Q: How does a small helical binder hold on to a surface where exposed hydrophobic side chains lie among charged ones? That is the problem at this site on a nucleotidyl transferase of the AbiEii/AbiGii toxin family, from Candidatus Magasanikbacteria.

Target: MLNKEKHNLTMGRIIKEIYNNKALAPLLGFKGGTCAYYFYGLPRFSVDLDFDLLKTDEITQKKVFEEVEKILITHGVIKDKIIKFFTIWFLLSYSKEDHNIKVEISTRRPEININEYYEFKELLGTPVLIPKQDYMFANKLVALVDRKNLVIRDVFDIHFFASQDWDIDKNIVELKTGKKFKEYLQDCIETIEDIKGNELLSGIGELIDEKQKLWVKNSLKKETIFQLRLRANVEE

Starting binder, 81 residues: MSKIERLRAQYRRVMRLIADDSVSVEELQREAKGLQLSVVRDMQGNEDEDEKEEALQLVIEVTKALFRRIRRVAREEEARQ

Structure prediction before any mutation:
């Protein structure tokens, strides 16, 4: 059972502790749906903490693992923790009755200097390093087609970003996909068109309210496709 | 005035500006972006699919006209040099 208030308070405390830690703050870029929720007004709840590791050598990975562990154990029981080949991740149980918090840190070596795509923003007086809007939007579009399984949260987020008139970093999309931006947007449209009606609440149902569920079932596909058609048709 | 009627009026204004050779490409780009943003705002959640398709076509036509103007200006600059 997801208690949104308790989950949100716990996530917020963890983020602040991470960015008040001198060993962690310069090394982690906070990203993903929860970043969009806290900083960009994403109108769905988000339950995971996702980061990029900005320096990916083995020594840095071990240090980050240890320092994040020290923070998490003050909030509950770590049910699982591991350094994988491309990811550091933890599963925190802060309550026996509540949804766990997954903390996931990408250690994948970037093809680009990702420091140029991040900026500091304050969360309740603590500077947090987050992706610029156009970079976040570009990465969400790349993830939409690239994922093994379609994630309806990605479609929801893309609709929100487009409806808020966010720019898209076209160069990042082209670099990561090897396709022209307009061509790639058509691939996104086709991917969304293929979503079946019985899949539309998958993975998002407990993150949105009943009014939003109705809108997602009836409108998310067509509204997202409309926004992407607008973006594709202003390209040469 | 309905939202689609306002978009049509804005479309006509932008097309007149594109036809006016004294207007800079930079200003035309801002005006074309303005129409795109108006369509996002005004057509979001509109249940009339014919109006949404018309609004998309207004943006398509402005975009075509803008790129023709950009290409023409570029050719004129090369010829002058």
């Amino acid at each position: 059972m997801l208690n949104k208030e308790k989950h949100n308070l716990t996530m917020g405390r963890i983020i602040k502790e991470i960015y008040n830690n001198k060993a962690l703050a310069p090394l982690l870029g906070f990203k993903g749906g929860t970043c969009a929720y806290y900083f960009y007004g994403l109108p769905r709840f988000s339950v995971d903490l996702d980061f990029d590791l900005l320096k990916t050598d083995e020594i840095t990975q071990k240090k980050v693992f240890e320092e994040v562990e020290k923070i998490l154990i003050t909030h509950g029981v770590i049910k699982d923790k591991i350094i994988k080949f491309f990811t550091i991740w933890f599963l925190l149980s802060y309550s026996k009755e509540d949804h766990n918090i997954k903390v996931e840190i990408s250690t994948r070596r970037p093809e680009i200097n990702i420091n140029e795509y991040y900026e500091f923003k304050e969360l309740l007086g603590t500077p947090v390093l987050i992706p610029k809007q156009d970079y976040m939007f570009a990465n969400k579009l790349v993830a939409l087609v690239d994922r093994k399984n379609l994630v309806i949260r990605d479609v929801f987020d893309i609709h929100f970003f487009a409806s808020q008139d966010w720019d898209i970093d076209k160069n990042i999309v082209e670099l990561k996909t090897g396709k022209k931006f307009k061509e790639y947007l058509q691939d996104c449209i086709e991917t969304i068109e293929d979503i079946k009606g019985n899949e539309l609440l998958s993975g998002i149902g407990e993150l949105i309210d009943e009014k939003q569920k109705l809108w997602v079932k009836n409108s998310l596909k067509k509204e997202t496709i409309f926004q992407l058609r607008l973006r594709a048709n202003v390209e040469e | 005035m309905s939202k689609i009627e306002r978009l049509r009026a804005q479309y006509r204004r932008v097309m007149r500006l594109i036809a006016d050779d004294s207007v800079s490409v930079e200003e035309l780009q801002r005006e074309a972006k303005g129409l795109q943003l108006s369509v996002v705002r005004d057509m979001q959640g509109n249940e009339d699919e014919d109006e949404k398709e018309e609004a998309l076509q207004l943006v398509i036509e402005v975009t075509k006209a803008l790129f023709r103007r950009i290409r023409r200006v570029a050719r004129e600059e090369e010829a002058r040099q």

A: It has to cover the greasy parts while finding partners for nearby polar groups. Every structure and outcome here is computed, and none is measured. Each candidate carries mutations in the binder and is compared with the reference, the best design so far.

Q: Binder Val40, in helix 2, rests on target Ser163 and Leu230. In helix 3, Leu56 meets target Arg229 and Leu230, and Phe67 meets target Glu236. Is complex formation predicted to be favoured or disfavoured by p.Val40Gln + p.Leu56Thr + p.Phe67Asn?

A: Strongly disfavoured. The candidate has no reliable placement on the target. Making these hydrophobic positions polar together probably costs too much packing, but no single mutation can be blamed.

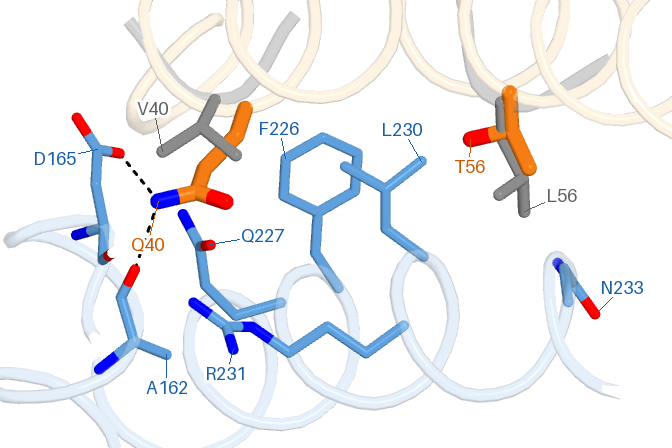
p.Val40Gln and p.Leu56Thr near target Phe226, Gln227 and Leu230, with old side chains gray, new ones orange and target residues blue. In every panel, a dashed line is a polar contact in that particular model; the text follows the consensus of the predictions, so the two can differ.

Q: What is the predicted net effect on binding of p.Phe67Met alone, at that contact with target Glu236?

A: A large net loss. Methionine still reaches Glu236, and binder Lys33 gains a salt bridge to target Asp167. However, binder Arg71 loses its bridge to Glu236, and binder Val39 leaves target Phe226. The rigid ring may steady this end of the interface better than a flexible chain.

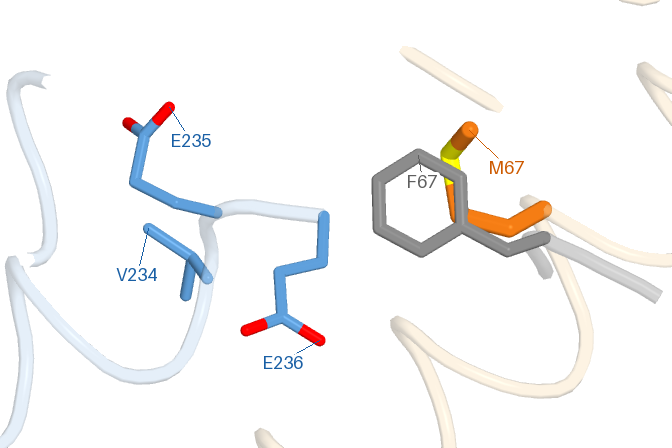
p.Phe67Met beside target Val234, Glu235 and Glu236.

Q: Binder Lys52, in helix 3, forms a salt bridge with target Glu223 and lies against target Phe226. Assume p.Lys52Met were introduced. Is binding predicted to drop?

A: Yes, sharply, and no dependable binding pose emerges. Methionine offers a similar chain without the charge, which suggests that the salt bridge matters.

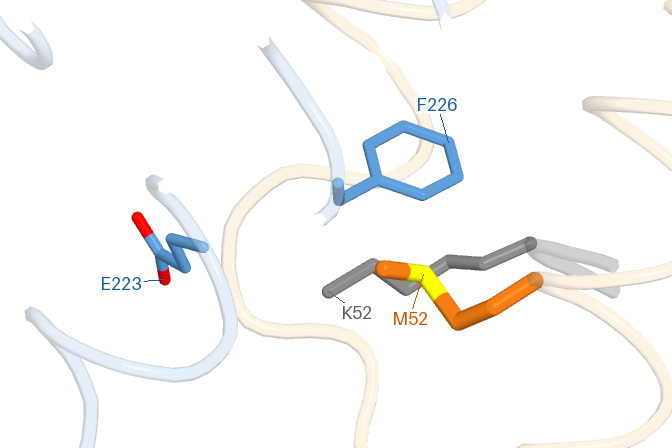
p.Lys52Met with target Glu223 and Phe226.

Q: Binder Glu49, in helix 3, only grazes target Lys222. Going by predicted binding, keep or toss p.Glu49Asp?

A: Either; it is about unchanged, so the reference stays. Aspartate retains the charge and the glancing contact, and length seems unimportant at this edge.

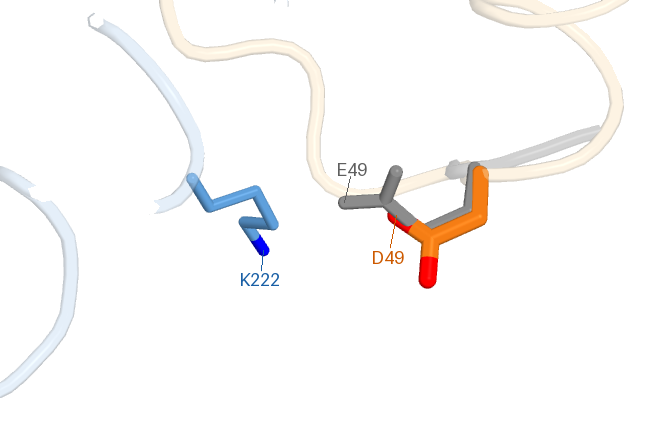
p.Glu49Asp near target Lys222.

Q: Binder Glu47, in a loop, pairs with target Lys222, while Lys52 and Phe67 meet target Glu223 and Glu236. Does the model favour or disfavour the complex with p.Glu47Met + p.Lys52Arg + p.Phe67Glu?

A: It strongly disfavours it and cannot settle on a pose. Removing a salt bridge and putting an acid beside target Glu236 are both plausible causes, though the mutations cannot be separated.

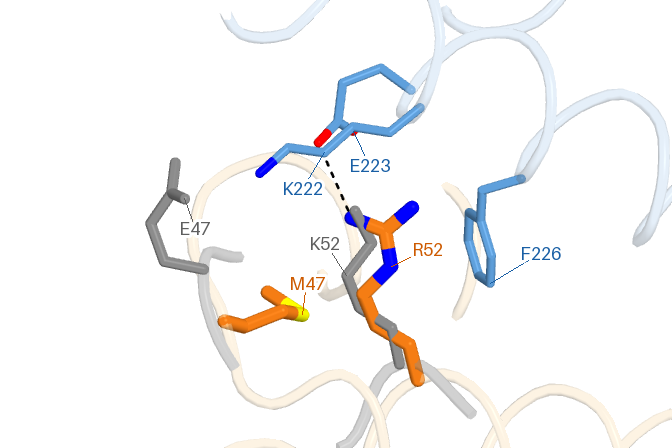
p.Lys52Arg and p.Glu47Met with target Lys222, Glu223 and Phe226.

Q: Binder Glu53, in helix 3, forms a salt bridge with target Arg229. What net effect on binding is expected from p.Glu53Met?

A: A net loss. Methionine makes no lasting contact with the target, so the charge pair apparently goes with nothing to replace it.

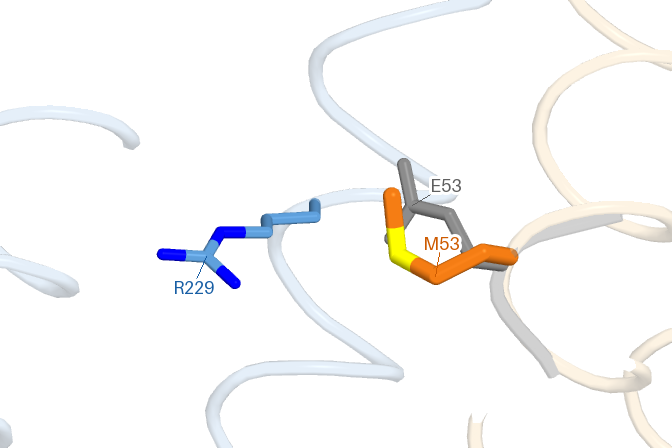
p.Glu53Met near target Arg229.

Q: In helix 2, binder Lys33 brushes target Asp167 and Gln36 rests on target Val234. Ile60, in helix 3, meets target Asn233. With p.Lys33Gln + p.Gln36Ser + p.Ile60Val, is binding predicted to drop?

A: Yes, steeply. Gln33 loses touch with the target, Ser36 hardly reaches Val234, and binder Val39 leaves target Phe226, although Val60 still meets Asn233. Shortening several side chains probably thins the interface.

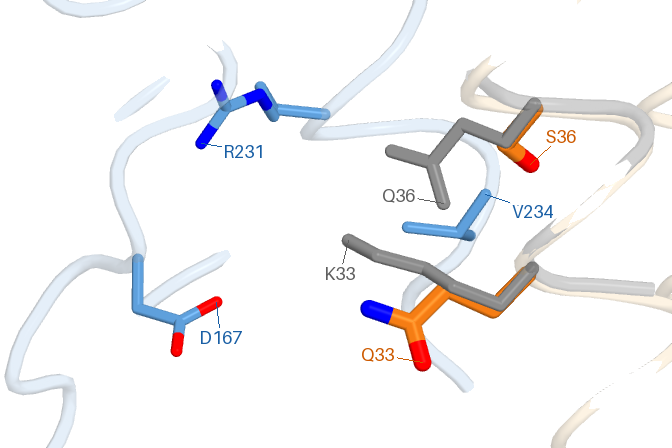
p.Gln36Ser and p.Lys33Gln with target Asp167, Arg231 and Val234.

Q: Binder Leu56 sits against target Arg229 and Leu230. Keep or toss p.Leu56Phe?

A: Toss; predicted binding is much worse. The ring retains those neighbours and adds target Asn233, while binder Val39 loses target Phe226. The extra bulk may disturb the fit, so touching more residues need not help.

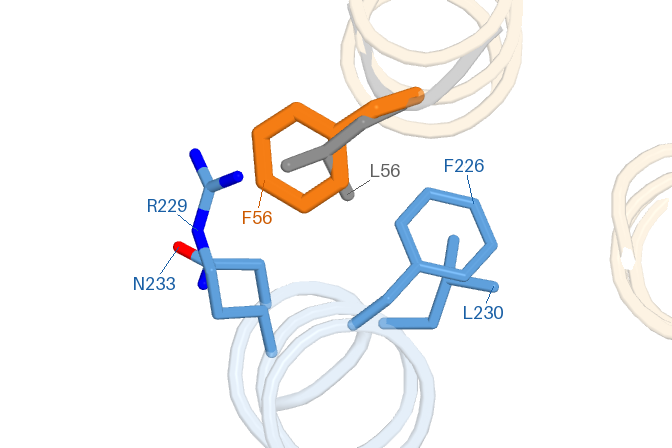
p.Leu56Phe among target Phe226, Arg229, Leu230 and Asn233.

Q: Binder Val40 contacts target Ser163 and Leu230. Is complex formation predicted to be favoured or disfavoured by p.Val40Ile?

A: Neither, and the reference stays. Isoleucine lightly touches a wider patch, including target Asp165 and Gln227. Binder Lys33 pairs with target Asp167 and binder Gln44 hydrogen-bonds to the backbone of target Ser163, but binder Val39 leaves target Phe226. Gains and losses may cancel.

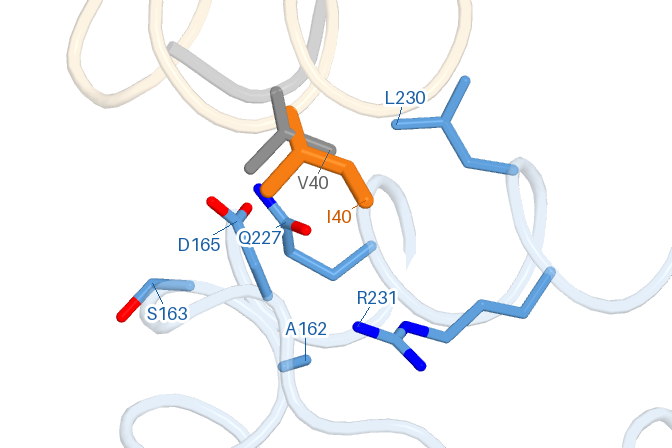
p.Val40Ile near target Ser163, Asp165, Gln227 and Leu230.

Q: Returning to binder Leu56, against target Arg229 and Leu230, what is the predicted net effect of p.Leu56Lys?

A: A large loss of binding, with no trustworthy pose. Lysine would bring a positive charge beside Arg229 and onto hydrophobic Leu230. Together with the phenylalanine result, this suggests a need for a medium-sized nonpolar side chain.

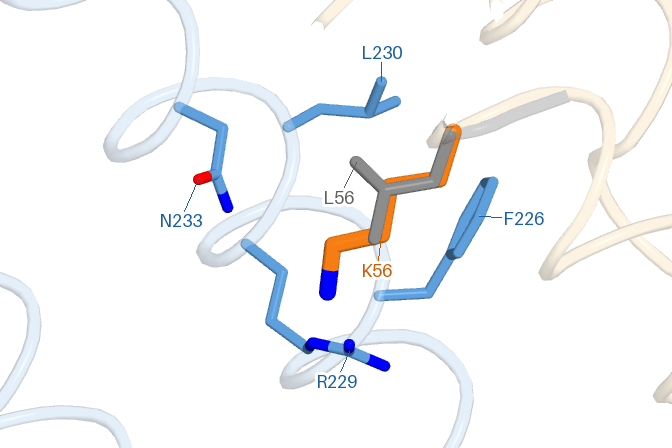
p.Leu56Lys laid onto the earlier design's pose, with target Phe226, Arg229, Leu230 and Asn233.

Q: Binder Ile60 lies against target Asn233. Assume p.Ile60Val were introduced by itself. Is binding predicted to drop?

A: Yes. Valine still touches Asn233, so the contacts offer little explanation, though a shorter chain may cover it less well.

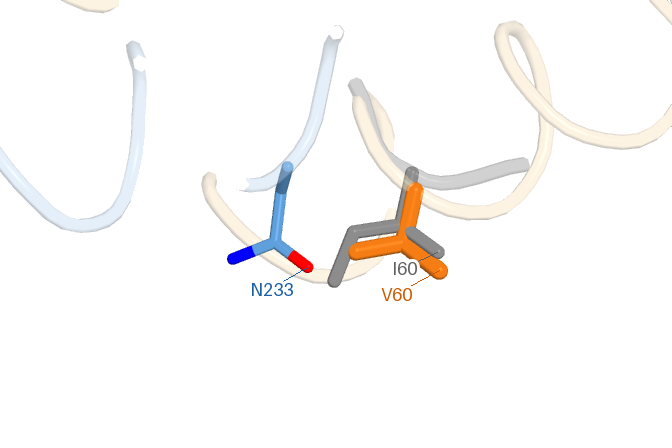
p.Ile60Val beside target Asn233.

Q: Binder Gln36 rests on target Val234. Keep or toss p.Gln36Asn?

A: Toss; modelled binding worsens. Asparagine only skims target Leu230 and Val234. The amide is retained, so reach is probably what is missing, as it may be with serine here.

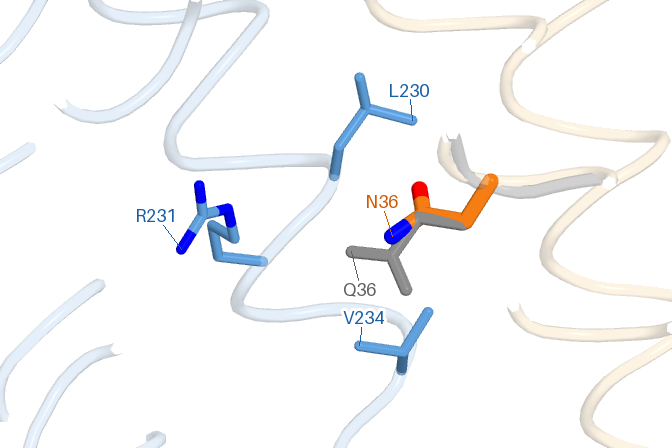
p.Gln36Asn with target Leu230, Arg231 and Val234.

Q: The backbone of binder Gly45, in the loop, hydrogen-bonds to target Glu223, which also pairs with binder Lys52. Thr63, in helix 3, meets target Val234. Is the complex predicted to be favoured or disfavoured by p.Gly45Tyr + p.Lys52Arg + p.Thr63Ser?

A: Heavily disfavoured, with no convincing placement. Tyrosine could strain the loop, and serine gives up a methyl group. Arginine at position 52 appears only in combinations, so its own effect is unknown.

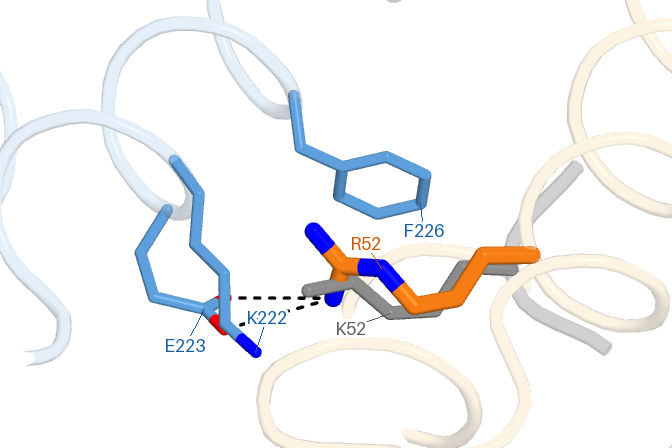
p.Lys52Arg with target Lys222, Glu223 and Phe226.

Q: Binder Met43, late in helix 2, leans on target Phe226. What net effect on binding is computed for p.Met43Ser?

A: A net gain, and this candidate becomes the reference. Serine still touches Phe226 and adds a hydrogen bond to target Gln227, while binder Gln44 bonds to the backbone of target Ser163. The smaller residue may let the helix settle closer. That seems to outweigh losing the Gly45 hydrogen bond and bringing binder Glu49 near the like charge of target Glu223.

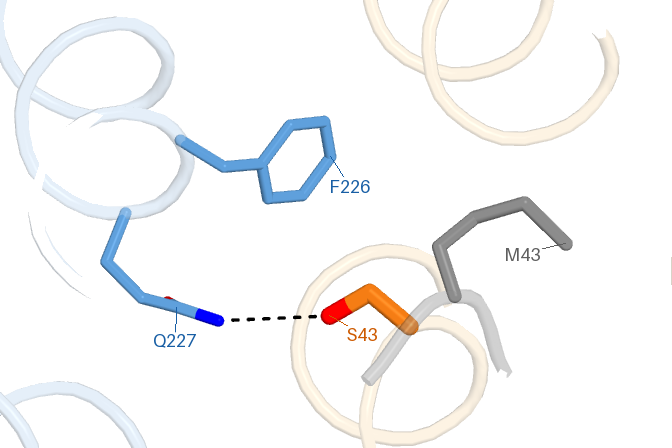
p.Met43Ser with target Phe226 and Gln227.

Q: In this reference, binder Asn46, in the loop, just brushes target Glu223. If p.Asn46Phe is added, is binding predicted to drop?

A: Yes. The ring finds no stable partner. Binder Gln44 trades its bond to target Ser163 for contacts with target Trp215 and Glu223, and binder Glu49 moves away from Glu223. The loop seems to rearrange, but these changes do not clearly explain the loss.

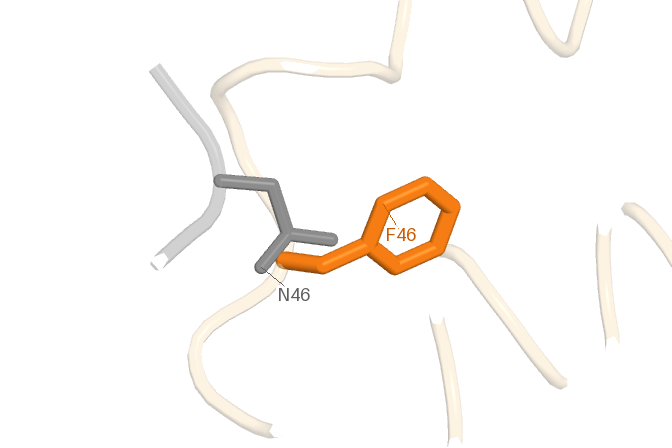
p.Asn46Phe, with no target residue close enough to be drawn.

Q: Binder Leu37, in helix 2, touches target Asp165, Val40 now rests on target Ser163, and Ile60 meets target Asn233. Keep or toss p.Leu37Val + p.Val40Ser + p.Ile60Lys?

A: Keep; predicted binding improves greatly, and these join Ser43 in the new reference. Val37 and Lys60 retain the old partners, while Ser40 hydrogen-bonds to target Gln227, including a backbone bond. Binder Lys33 pairs with target Asp167, and binder Leu56 gains contact with target Phe226 and a backbone hydrogen bond to target Asn233. Binder Ser43 gives up its bond to Gln227, Phe67 leaves target Glu235, and Glu49 no longer crowds target Glu223. Smaller side chains on helix 2 may allow a snugger fit, but no one mutation can take the credit.

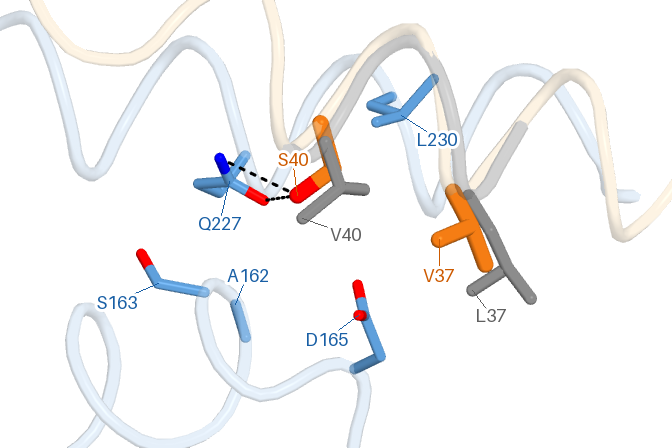
p.Val40Ser and p.Leu37Val near target Ser163, Asp165, Gln227 and Leu230.

Q: Binder Lys3, in helix 1, and Asn46 now have no consistent target contact, and Gln44, in the loop, grazes target Ser163. Is complex formation predicted to be favoured or disfavoured by p.Lys3Pro + p.Gln44Glu + p.Asn46Phe?

A: Neither, so the reference stays. Pro3 remains away from the target, Phe46 now reaches target Phe226, and Glu44 hydrogen-bonds to target Trp215 but approaches the like charge of target Glu223. Binder Ser43 bonds to Glu223, and binder Val59 loses target Asn233. These effects may offset each other, and what Phe46 touches appears to depend on its surroundings.

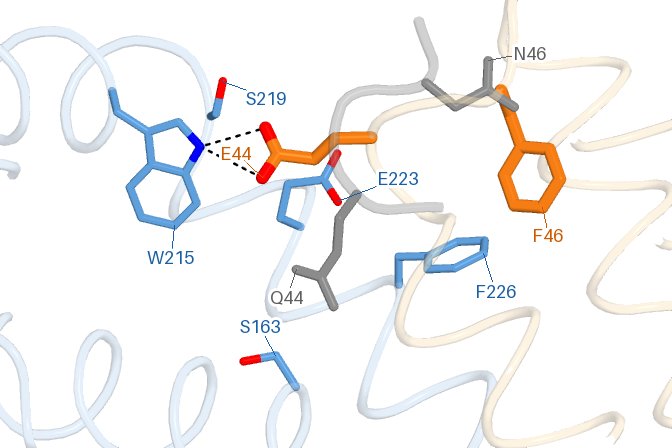
p.Gln44Glu and p.Asn46Phe with target Trp215, Glu223 and Phe226.

Q: Binder Glu53 still pairs with target Arg229. What is the predicted net effect of p.Glu53Phe?

A: A large net loss of binding. An aromatic ring can stack against arginine, but this one makes no persistent contact. As with methionine, the missing salt bridge is the likely cause.

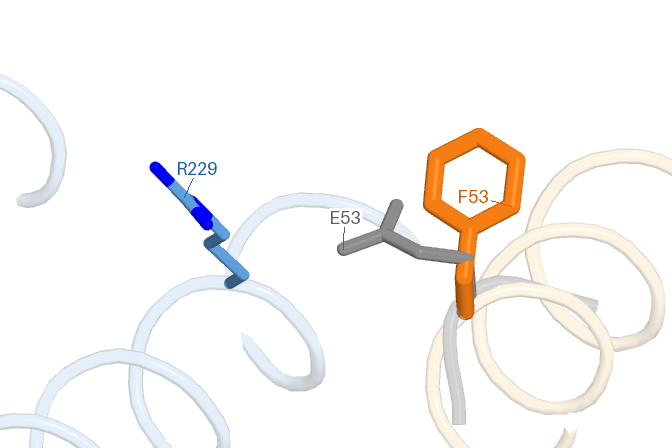
p.Glu53Phe near target Arg229.

Q: Which design comes out best overall?

A: The one carrying p.Leu37Val + p.Val40Ser + p.Met43Ser + p.Ile60Lys, which is predicted to bind far better than the start and has a confidently modelled interface.

Its sequence: MSKIERLRAQYRRVMRLIADDSVSVEELQREAKGLQVSVSRDSQGNEDEDEKEEALQLVKEVTKALFRRIRRVAREEEARQ

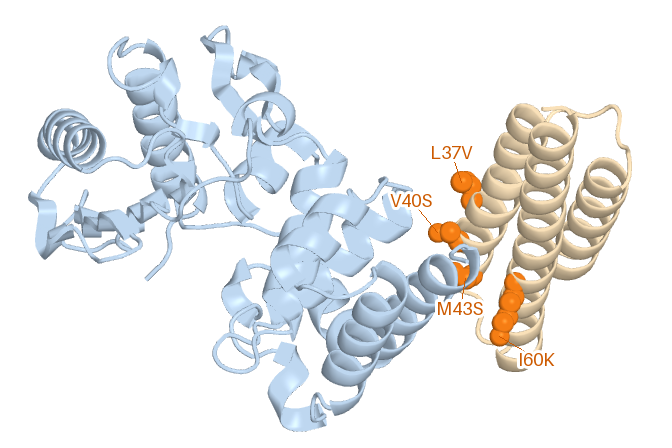
The whole final complex, with the target pale blue, the binder pale orange and side chains that differ from the start as orange spheres.

Q: What does this target want from a binder?

A: The predictions favour binder helices 2 and 3 covering target Phe226, Leu230 and Val234 through Gln36, Val39, Leu56, Val59 and Thr63. Among these binder positions, 56 prefers leucine to a larger or charged residue, and 36 prefers the reach of glutamine. Binder Phe67 does better than methionine beside target Glu236.

Around that core, the predictions favour complementary charges, with the best evidence for binder Lys52 opposite target Glu223 and binder Glu53 opposite target Arg229. Binder Lys33, Arg41 and Arg71 also pair with target Asp167, Asp165 and Glu236, respectively.

Near target Gln227 they favour small hydrogen-bonding residues: serine at binder position 43 and, as a set with Val37 and Lys60, serine at 40. They argue against trading the salt bridges at binder positions 52 and 53 for hydrophobic side chains, shortening positions 36 or 60, and adding bulk simply to touch more of the target.